The target was an HhH-GPD domain-containing protein from Pleosporales, and the sequence used may represent just one domain of it.

Target sequence: MSASYVLHCNNHIFWHANLTRTYMPPKDTRAAARRHGVRNGMDEREVKKVDSGYLGKDEDKSPAGDESKKSTTPKGIIKAIKLETLPNQHQKATPEQILEYLLSDAALQYCRPDDEARDIESHRADMITYSSQLLSPFEELLCAVVLSRPISHRLGLRTIRTILNKPYSLRDPLAIKTAGPKKVLKALEAACTQHKDKTADEISLLAEAVSNNDWHNDLSKLRAQSKNGVESEREVLRRSVKGLGKTGLDIFYRRVQWQWDEAFPFVDARTQAALGRMGLPKRAEEIEKLIESRWTDLNSGEGDGHDLETRKRRVFVVLLERAIGADLEKKIDQVLNEASKL

The binder was a helical minibinder of 91 residues, which began as: MSEEKRREIAQKFYEYHKNLIENMGNEKAEEALESYSFRLANGEFGTFKEFLDAFIKEARGILDEDNIEDIEDFAEEFIEEYKDLLKGQLE

Predicted structure:
């Protein structure tokens, strides 16, 4: 079962189902409960709950009143901080062109580290990677723990594809507990990541937290115990999962929202920054409208078994992840240049 | 402490918090991290603790409490990981 957001790069930019091993939520959980004559979420206007949480800071606090400091910056730090470089996005590509290009297969080269593309090519076309698939709730939570560590985008994504694929296959709590702490550490050593002892401990503790709380692999019991309330879910996760703070929770909810009605729509502050640099709308409802306006062109991969609303939510998440990926890889200018040619 | 050690502490602290603070999506917080790390490297604080207290205070003027909790958690992890490097600097 595959996520249908992967596009074939021929002469057309379309949705195509091309991923094997992609998590597919149980139909009873995803669709059947949402279809009895009232459109879930859209009729209840729940769109604003999560958005207001990330927009609550309207005061950008007074300038730090200390600009008299001589700017003699340590060389390594200066190179790591590139403050500006607003791309010329307002003058070249329209939001519609940018959306269409980002969702195309051709854009992937700008939205992921080059070593991920090489690993897929060298090892197997069906390798599970963070940049190519939407994952199960447990896998997304595991990825959020890894990605909230003090490591680069490249190193985080390498860690993820190392732990999720053979020979380690650490994809659910039982697999992690069965592997044991030493094998979890060996997987991180194989990924050549930093802080691997602490990360291994957090991965093992995550598996214990999910098992001890009986949340199941789809985290359905967590949702039920929280009465499908995002604020309660966040509080429980933060308290129960070591190493998962606001940043990790934002990463998790950005990814899982296509599956969880209470979480959709959500655009975290990091994503808003990436969208803004790219010239896309920053507000969730504007992104939804943009996707809706282009839906006929995007809806070519409809054979993936998801209902229409779920497919639109998956596109929403893929768009966010592609924008963030391009920003983290410093490739926004290239994306804008290619989009302007459409 | 020596200038070389001070620069090393500043560089490692910056690297430890860079991705976290970038994920917060707040340009002023990113600027504060760079500025304060640079000031630490240049000896503008008597100890690492004085640096950390000043940085957190600045960050509280920029970021919400949940983001500050994340920064404080990372700082605690940083102190544990680099305990030998920070010897005598936490008072």
């Amino acid at each position: 079962m595959s996520a249908s957001y992967v596009l074939h790069c021929n002469n057309h930019i379309f949705w195509h189902a091309n991923l094997t091993r992609t998590y597919m939520p149980p139909k009873d959980t995803r669709a059947a409960a949402r279809r009895h004559g009232v459109r879930n979420g859209m009729d209840e206007r729940e769109v604003k709950k999560v958005d207001s949480g990330y927009l609550g800071k309207d005061e950008d606090k007074s300038p730090a009143g200390d600009e008299s400091k001589k700017s003699t910056t340590p060389k390594g730090i200066i190179k790591a901080i590139k403050l500006e470089t607003l791309p010329n996005q307002h003058q070249k590509a329209t939001p519609e062109q940018i959306l269409e290009y980002l969702l195309s297969d051709a854009a992937l080269q700008y939205c992921r580290p080059d070593d991920e593309a090489r690993d897929i090519e060298s090892h197997r076309a069906d390798m599970i990677t963070y940049s190519s698939q939407l994952l199960s709730p447990f896998e997304e939570l595991l990825c959020a723990v890894v990605l909230s560590r003090p490591i680069s985008h490249r190193l985080g994504l390498r860690t993820i594809r190392t732990i999720l694929n053979k020979p380690y296959s650490l994809r659910d709590p039982l697999a992690i507990k069965t592997a044991g702490p030493k094998k979890v550490l060996k997987a991180l050593e194989a990924a050549c990541t930093q802080h691997k002892d602490k990360t291994a401990d957090e991965i093992s503790l995550l598996a214990e937290a999910v098992s001890n709380n009986d949340w199941h692999n789809d985290l359905s019991k967590l949702r039920a115990q929280s009465k499908n309330g995002v604020e309660s879910e966040r509080e429980v996760l933060r308290r129960s999962v070591k190493g998962l703070g606001k940043t990790g929770l934002d990463i998790f909810y950005r990814r899982v929202q296509w599956q969880w009605d209470e979480a959709f729509p959500f655009v975290d502050a990091r994503t808003q920054a990436a969208l803004g640099r790219m010239g896309l709308p920053k507000r969730a409802e504007e992104i939804e409208k943009l996707i809706e306006s282009r839906w006929t062109d995007l809806n070519s991969g409809e054979g993936d078994g998801h209902d229409l609303e779920t497919r639109k939510r998956r596109v929403f998440v893929v768009l966010l992840e592609r924008a963030i990926g391009a920003d983290l890889e410093k490739k926004i200018d290239q994306v804008l240049n290619e989009a302007s040619k459409l | 402490m020596s200038e070389e050690k001070r620069r090393e502490i500043a560089q490692k602290f910056y690297e430890y918090h860079k991705n976290l603070i970038e994920n917060m999506g707040n340009e002023k917080a990113e600027e504060a991290l760079e500025s304060y790390s640079f000031r630490l490297a240049n000896g503008e604080f008597g100890t690492f603790k004085e640096f950390l207290d000043a940085f957190i205070k600045e960050a509280r003027g920029i970021l919400d409490e949940d983001n500050i909790e994340d920064i404080e958690d990372f700082a605690e992890e940083f102190i544990e990981e680099y305990k030998d490097l920070l010897k005598g600097q936490l008072e």

The site combined loop residues of the target, including Arg149, Pro150, Ile151 and His195, with helical residues such as Lys198, Lys246, Thr247 and Arg270. The binder met this largely basic surface with helix 1, bearing Tyr16, Asn19 and Leu20, and the acidic helix 4, bearing Asp66, Asp70, Phe74 and Glu77. Every structure and binding outcome described here came from computation rather than experiment.

The first design made the change D70N in the binder, and binding was predicted to be poorer. Asp70 had formed a salt bridge with the target's Arg238, rested against Gly245 and Lys246, and hydrogen-bonded to the backbone of Lys246 and Thr247 and to the Thr247 side chain. With asparagine, no reliable complex emerged. The two side chains are similar in size, which suggested that the carboxylate itself mattered.

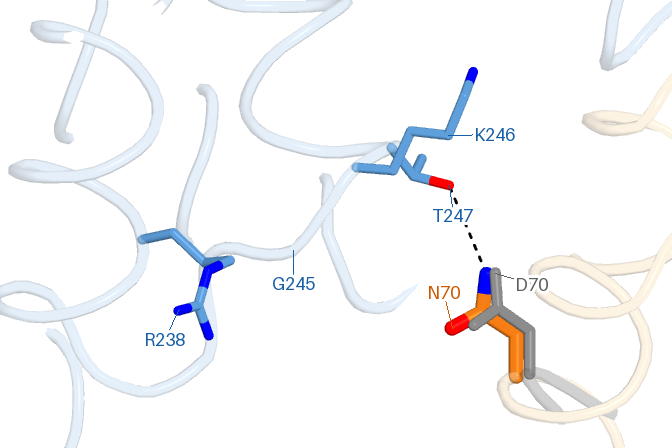
D70N is shown near target Arg238, Gly245, Lys246 and Thr247, with the old side chain gray, the new one orange and target residues blue. Throughout, dashed lines are the polar contacts of just the one model drawn; only those that persist from model to model count as bonds in the text.

D70L, at the same position, gave what was expected to be a poorer binder than the starting design. A leucine side chain can make none of aspartate's polar bonds, and their loss probably explained why the binder could not be placed with confidence.

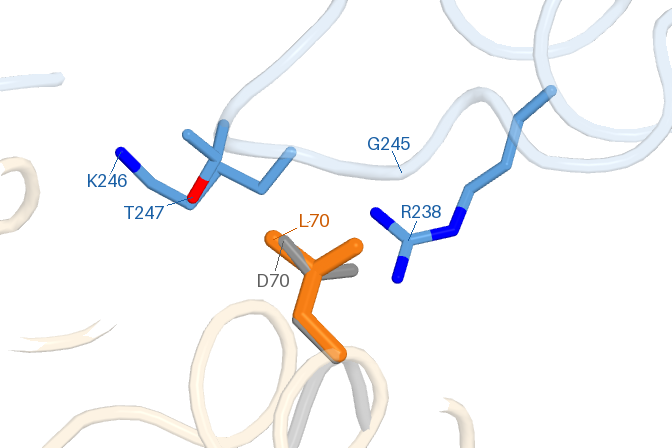
D70L is laid onto the earlier pose beside target Arg238, Gly245, Lys246 and Thr247.

Predicted affinity following L20N turned out lower. Leu20, on binder helix 1, had leaned against the target's Thr247, whereas the variant's position was uncertain. A polar amide may have been a poor substitute for that nonpolar packing.

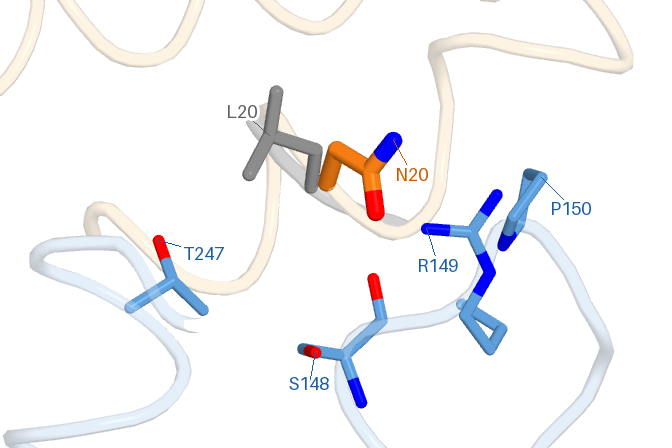
L20N is overlaid on the earlier pose with target Ser148, Arg149, Pro150 and Thr247.

After F38L, the modelled binder held on about as tightly as the starting design. The pose moved, but neither side chain at this helix 2 position kept a steady contact with the target. The change was not carried forward.

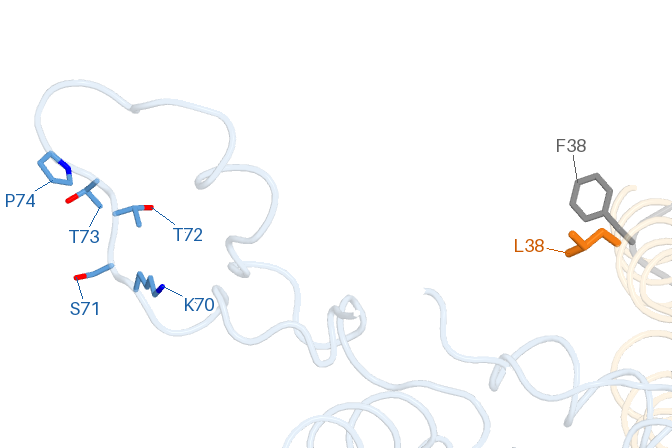
F38L appears with target residues Lys70 through Pro74.

When D66E was introduced, the computed verdict was impaired binding. Asp66, on binder helix 4, had lain against the target's Lys246, and glutamate left no dependable pose. Since the charge was preserved, the extra length was a plausible cause.

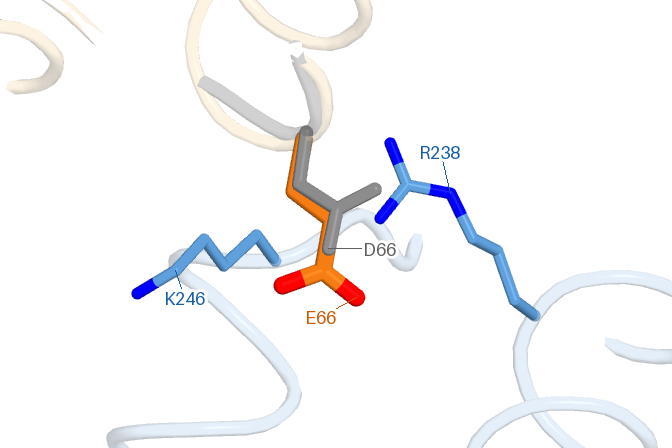
D66E is placed on the earlier pose near target Arg238 and Lys246.

With F51M, binding was predicted to be far better, and this became the best design so far. Position 51, on binder helix 3, had no lasting target contact before or after, so direct contacts did not explain the gain. The pose shifted, perhaps because flexible methionine let the binder's helices settle differently.

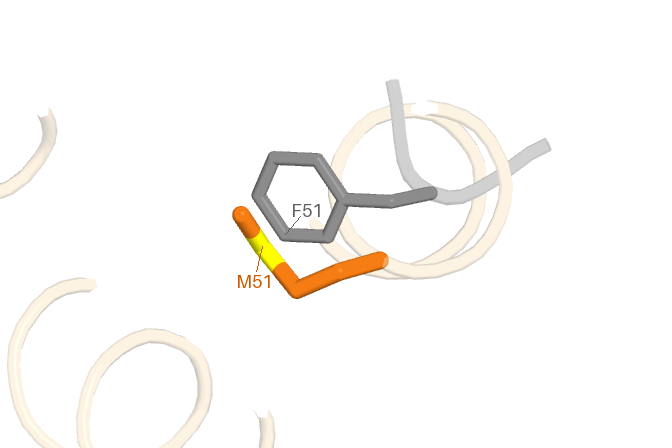
F51M is shown with no target residue close enough to draw.

D66E, now added to the F51M design, was expected to give a far poorer binder. Glutamate packed against the target's Lys246 as aspartate had, while the pose moved and binder Asp70 regained a salt bridge to target Arg238 that the F51M design lacked. An extra salt bridge was thus no guarantee of a better design, and Asp66 stayed.

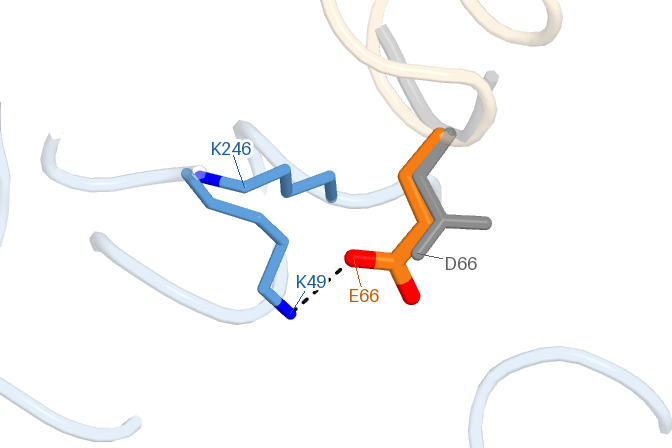
D66E is shown near target Lys49 and Lys246, with the old binder laid onto the new pose.

Computed affinity following F74M turned out far higher, and the change was kept alongside F51M. On binder helix 4, Phe74 had touched both Arg149 and Pro150 of the target, while methionine touched only Pro150. As the binder repositioned, its Asp70 recovered the salt bridge to target Arg238 and its Asn67 lost contact with target Lys246. A slimmer, more adaptable nonpolar side chain may have seated the helix better against the loop.

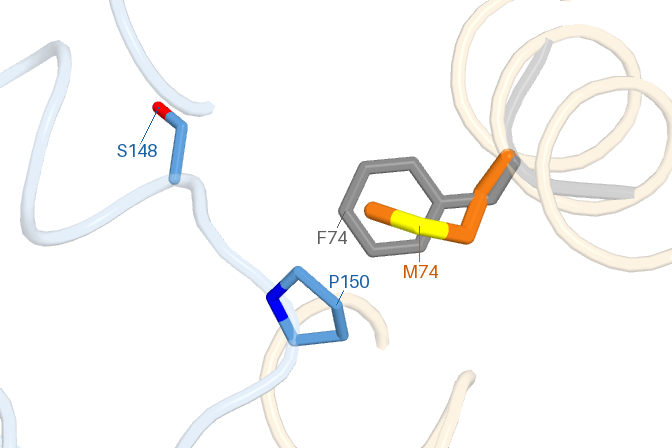
F74M is shown by target Ser148 and Pro150, with the old binder on the new pose.

After E30L, the binder was predicted to hold on far more loosely than the best design so far. Glu30, on binder helix 2, had made no steady target contact, yet the variant could not be reliably placed. Trading a charge for a greasy side chain may have disturbed the binder itself.

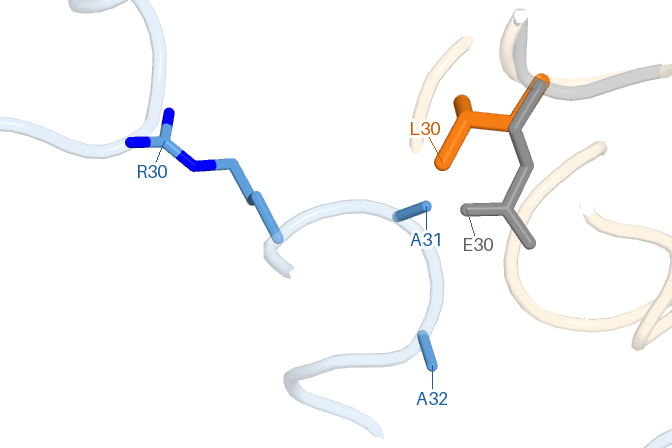
E30L is laid onto the earlier pose near target Arg30, Ala31 and Ala32.

For M24F, the computed verdict was a large impairment. Met24, on binder helix 1, had only grazed the target's Thr247, Ala269 and Arg270. Phenylalanine gave no convincing pose, possibly because a rigid ring needed more room than was available.

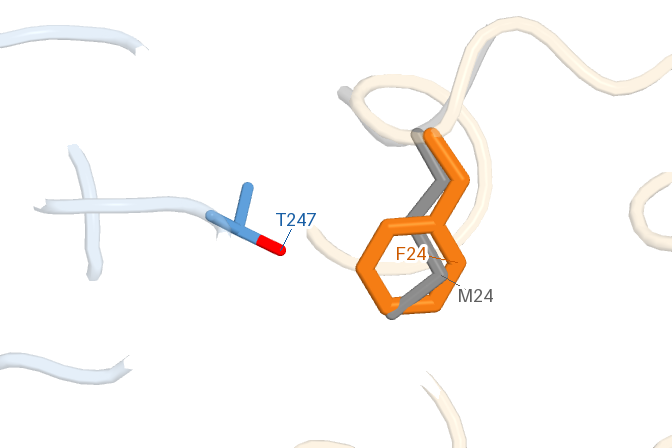
M24F is overlaid on the earlier pose beside target Thr247.

When E34V was made, binding was expected to be far poorer. Glu34, on binder helix 2, had no regular partner on the target, so lost contacts did not account for the variant's uncertain placement. The best design so far still carried only F51M and F74M.

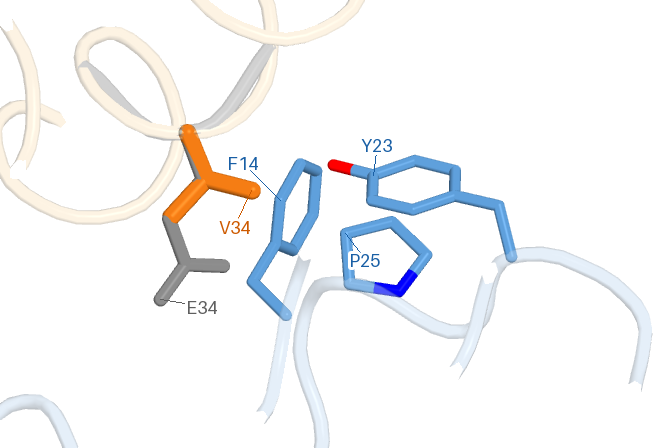
E34V is placed on the earlier pose with target Phe14, Tyr23 and Pro25.

D73M gave a better predicted binder and joined those two changes in the best design so far. Asp73, on binder helix 4, had merely brushed the target's Arg238, and methionine made no persistent contact. The pose shifted, and binder Asp70 lost its salt bridge to Arg238. These contacts left the gain unexplained, although methionine's greater preference for helices might have helped.

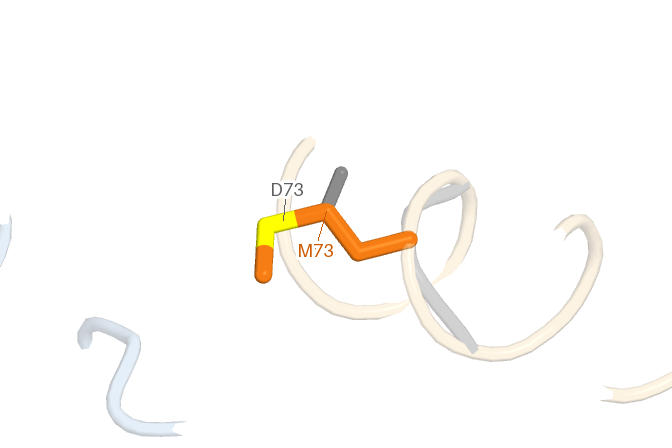
D73M is shown with the old binder on the new pose and no target residue near enough to draw.

Modelled affinity following R7W was essentially unchanged. Although the pose moved, neither arginine nor tryptophan at this helix 1 position steadily engaged the target. The large ring apparently found nothing useful to pack against, and the binder kept Arg7.

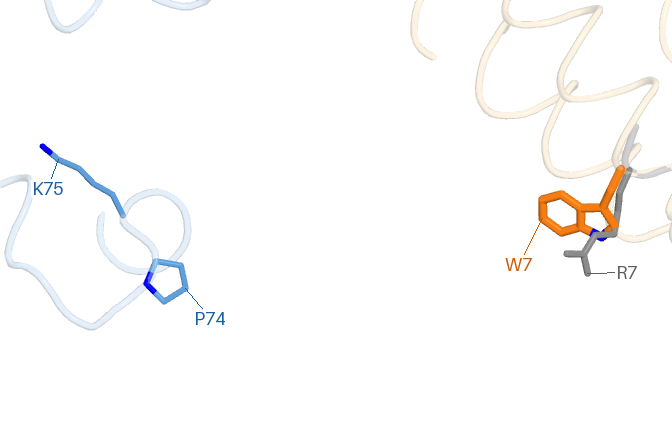
R7W appears with target Pro74 and Lys75.

After K28A, the binder was expected to hold on about as tightly as the best design so far. The pose shifted, with no sustained target contact from this helix 2 position in either form. Lysine seemed dispensable, but the change was not adopted.

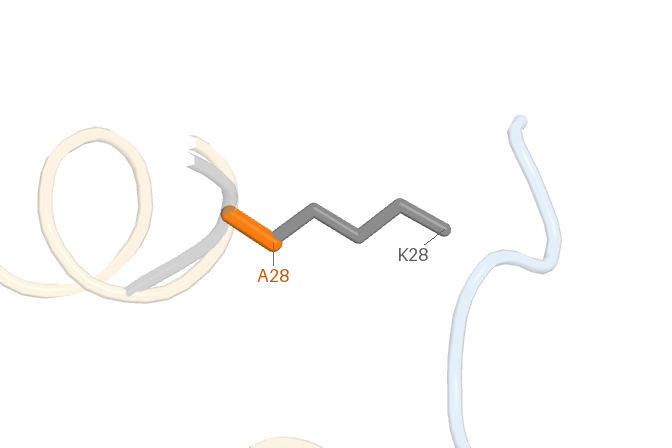
K28A is shown with the old binder on the new pose and no target residue within drawing range.

When D70W was introduced, the prediction was severely impaired binding. Even without its salt bridge, binder Asp70 had still nestled against target Gly245 and Lys246 and hydrogen-bonded to Lys246 and Thr247. Tryptophan yielded no trustworthy pose, probably because it was too bulky and could not accept those hydrogen bonds.

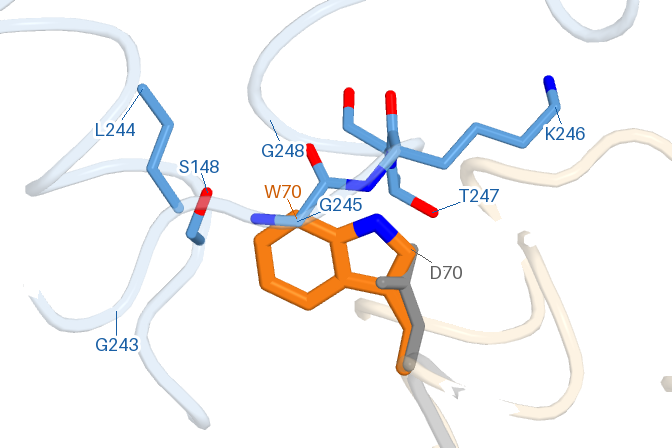
D70W is laid onto the earlier pose among target Ser148 and Gly243 through Gly248.

When E34V was made again, now with D73M present, binding was predicted to be comparable. The pose moved, neither residue held a target contact, and the change was not kept. Valine's weak helix preference could not alone explain the earlier large loss, since the same change was tolerated here.

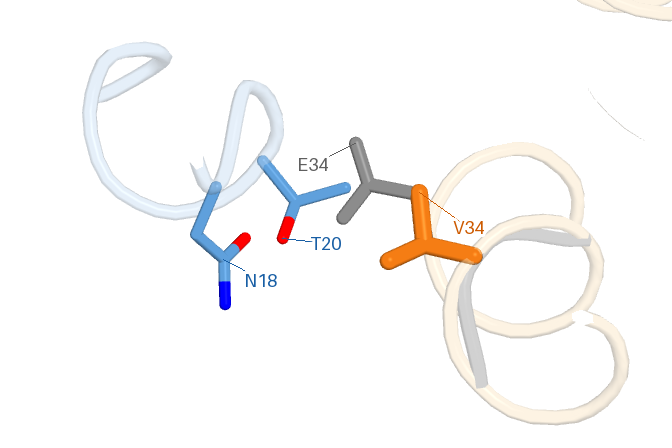
E34V is shown near target Asn18 and Thr20, with the old binder on the new pose.

F38L, repeated in the design with three new methionines, gave a far poorer predicted binder. Again the pose shifted without a steady target contact from either side chain, leaving no direct explanation. The change had been neutral at the start, so the intervening changes may have made the binder's own packing more dependent on Phe38.

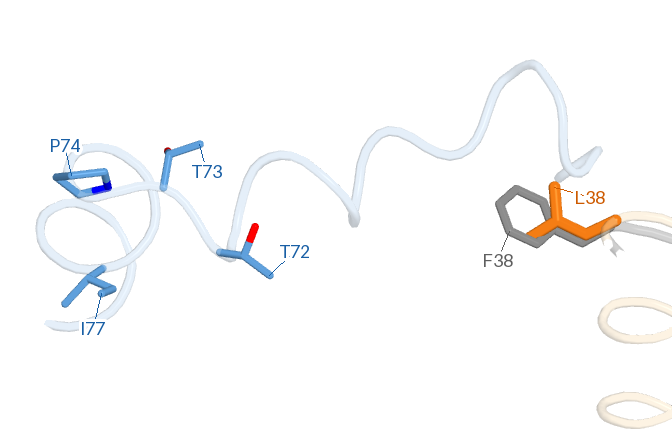
F38L appears with target Thr72, Thr73, Pro74 and Ile77.

The best design overall carried F51M, D73M and F74M. Its interface was modelled with confidence, and it was predicted to bind far better than the starting design.

Final sequence: MSEEKRREIAQKFYEYHKNLIENMGNEKAEEALESYSFRLANGEFGTFKEMLDAFIKEARGILDEDNIEDIEMMAEEFIEEYKDLLKGQLE

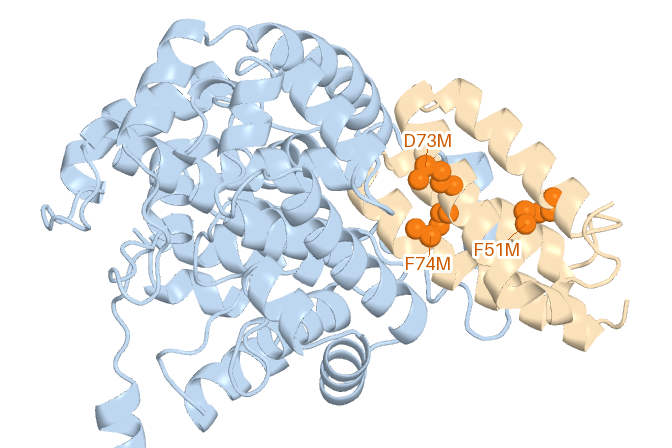
The whole final complex is shown with the target pale blue, the binder pale orange and the side chains changed by F51M, D73M and F74M as orange spheres.

Against this target, the predictions favored an aspartate at binder position 70, hydrogen-bonded to target Lys246 and Thr247. Asparagine, leucine and tryptophan all fared worse, although the salt bridge to target Arg238 appeared optional. They also favored aspartate over glutamate at binder position 66 beside target Lys246, leucine over asparagine at 20 against target Thr247, and methionine over phenylalanine at both 24 and 74, the latter against target Pro150.

The rest of the final interface was never varied. On binder helix 1, Tyr16 lay against target Pro150 and His195, Asn19 bonded to the backbone of target Leu147 and Arg149, Glu22 made a backbone hydrogen bond with target Arg270, and Asn23 touched target Thr247. On helix 4, Glu77 formed a salt bridge with target Arg149, and Glu81 hydrogen-bonded to target His195.

Outside these contacts, the predictions favored methionine at binder positions 51 and 73. They argued against leucine at 30 and, depending on the surrounding sequence, against valine at 34 and leucine at 38, so even positions with no steady target contact were not automatically safe to change.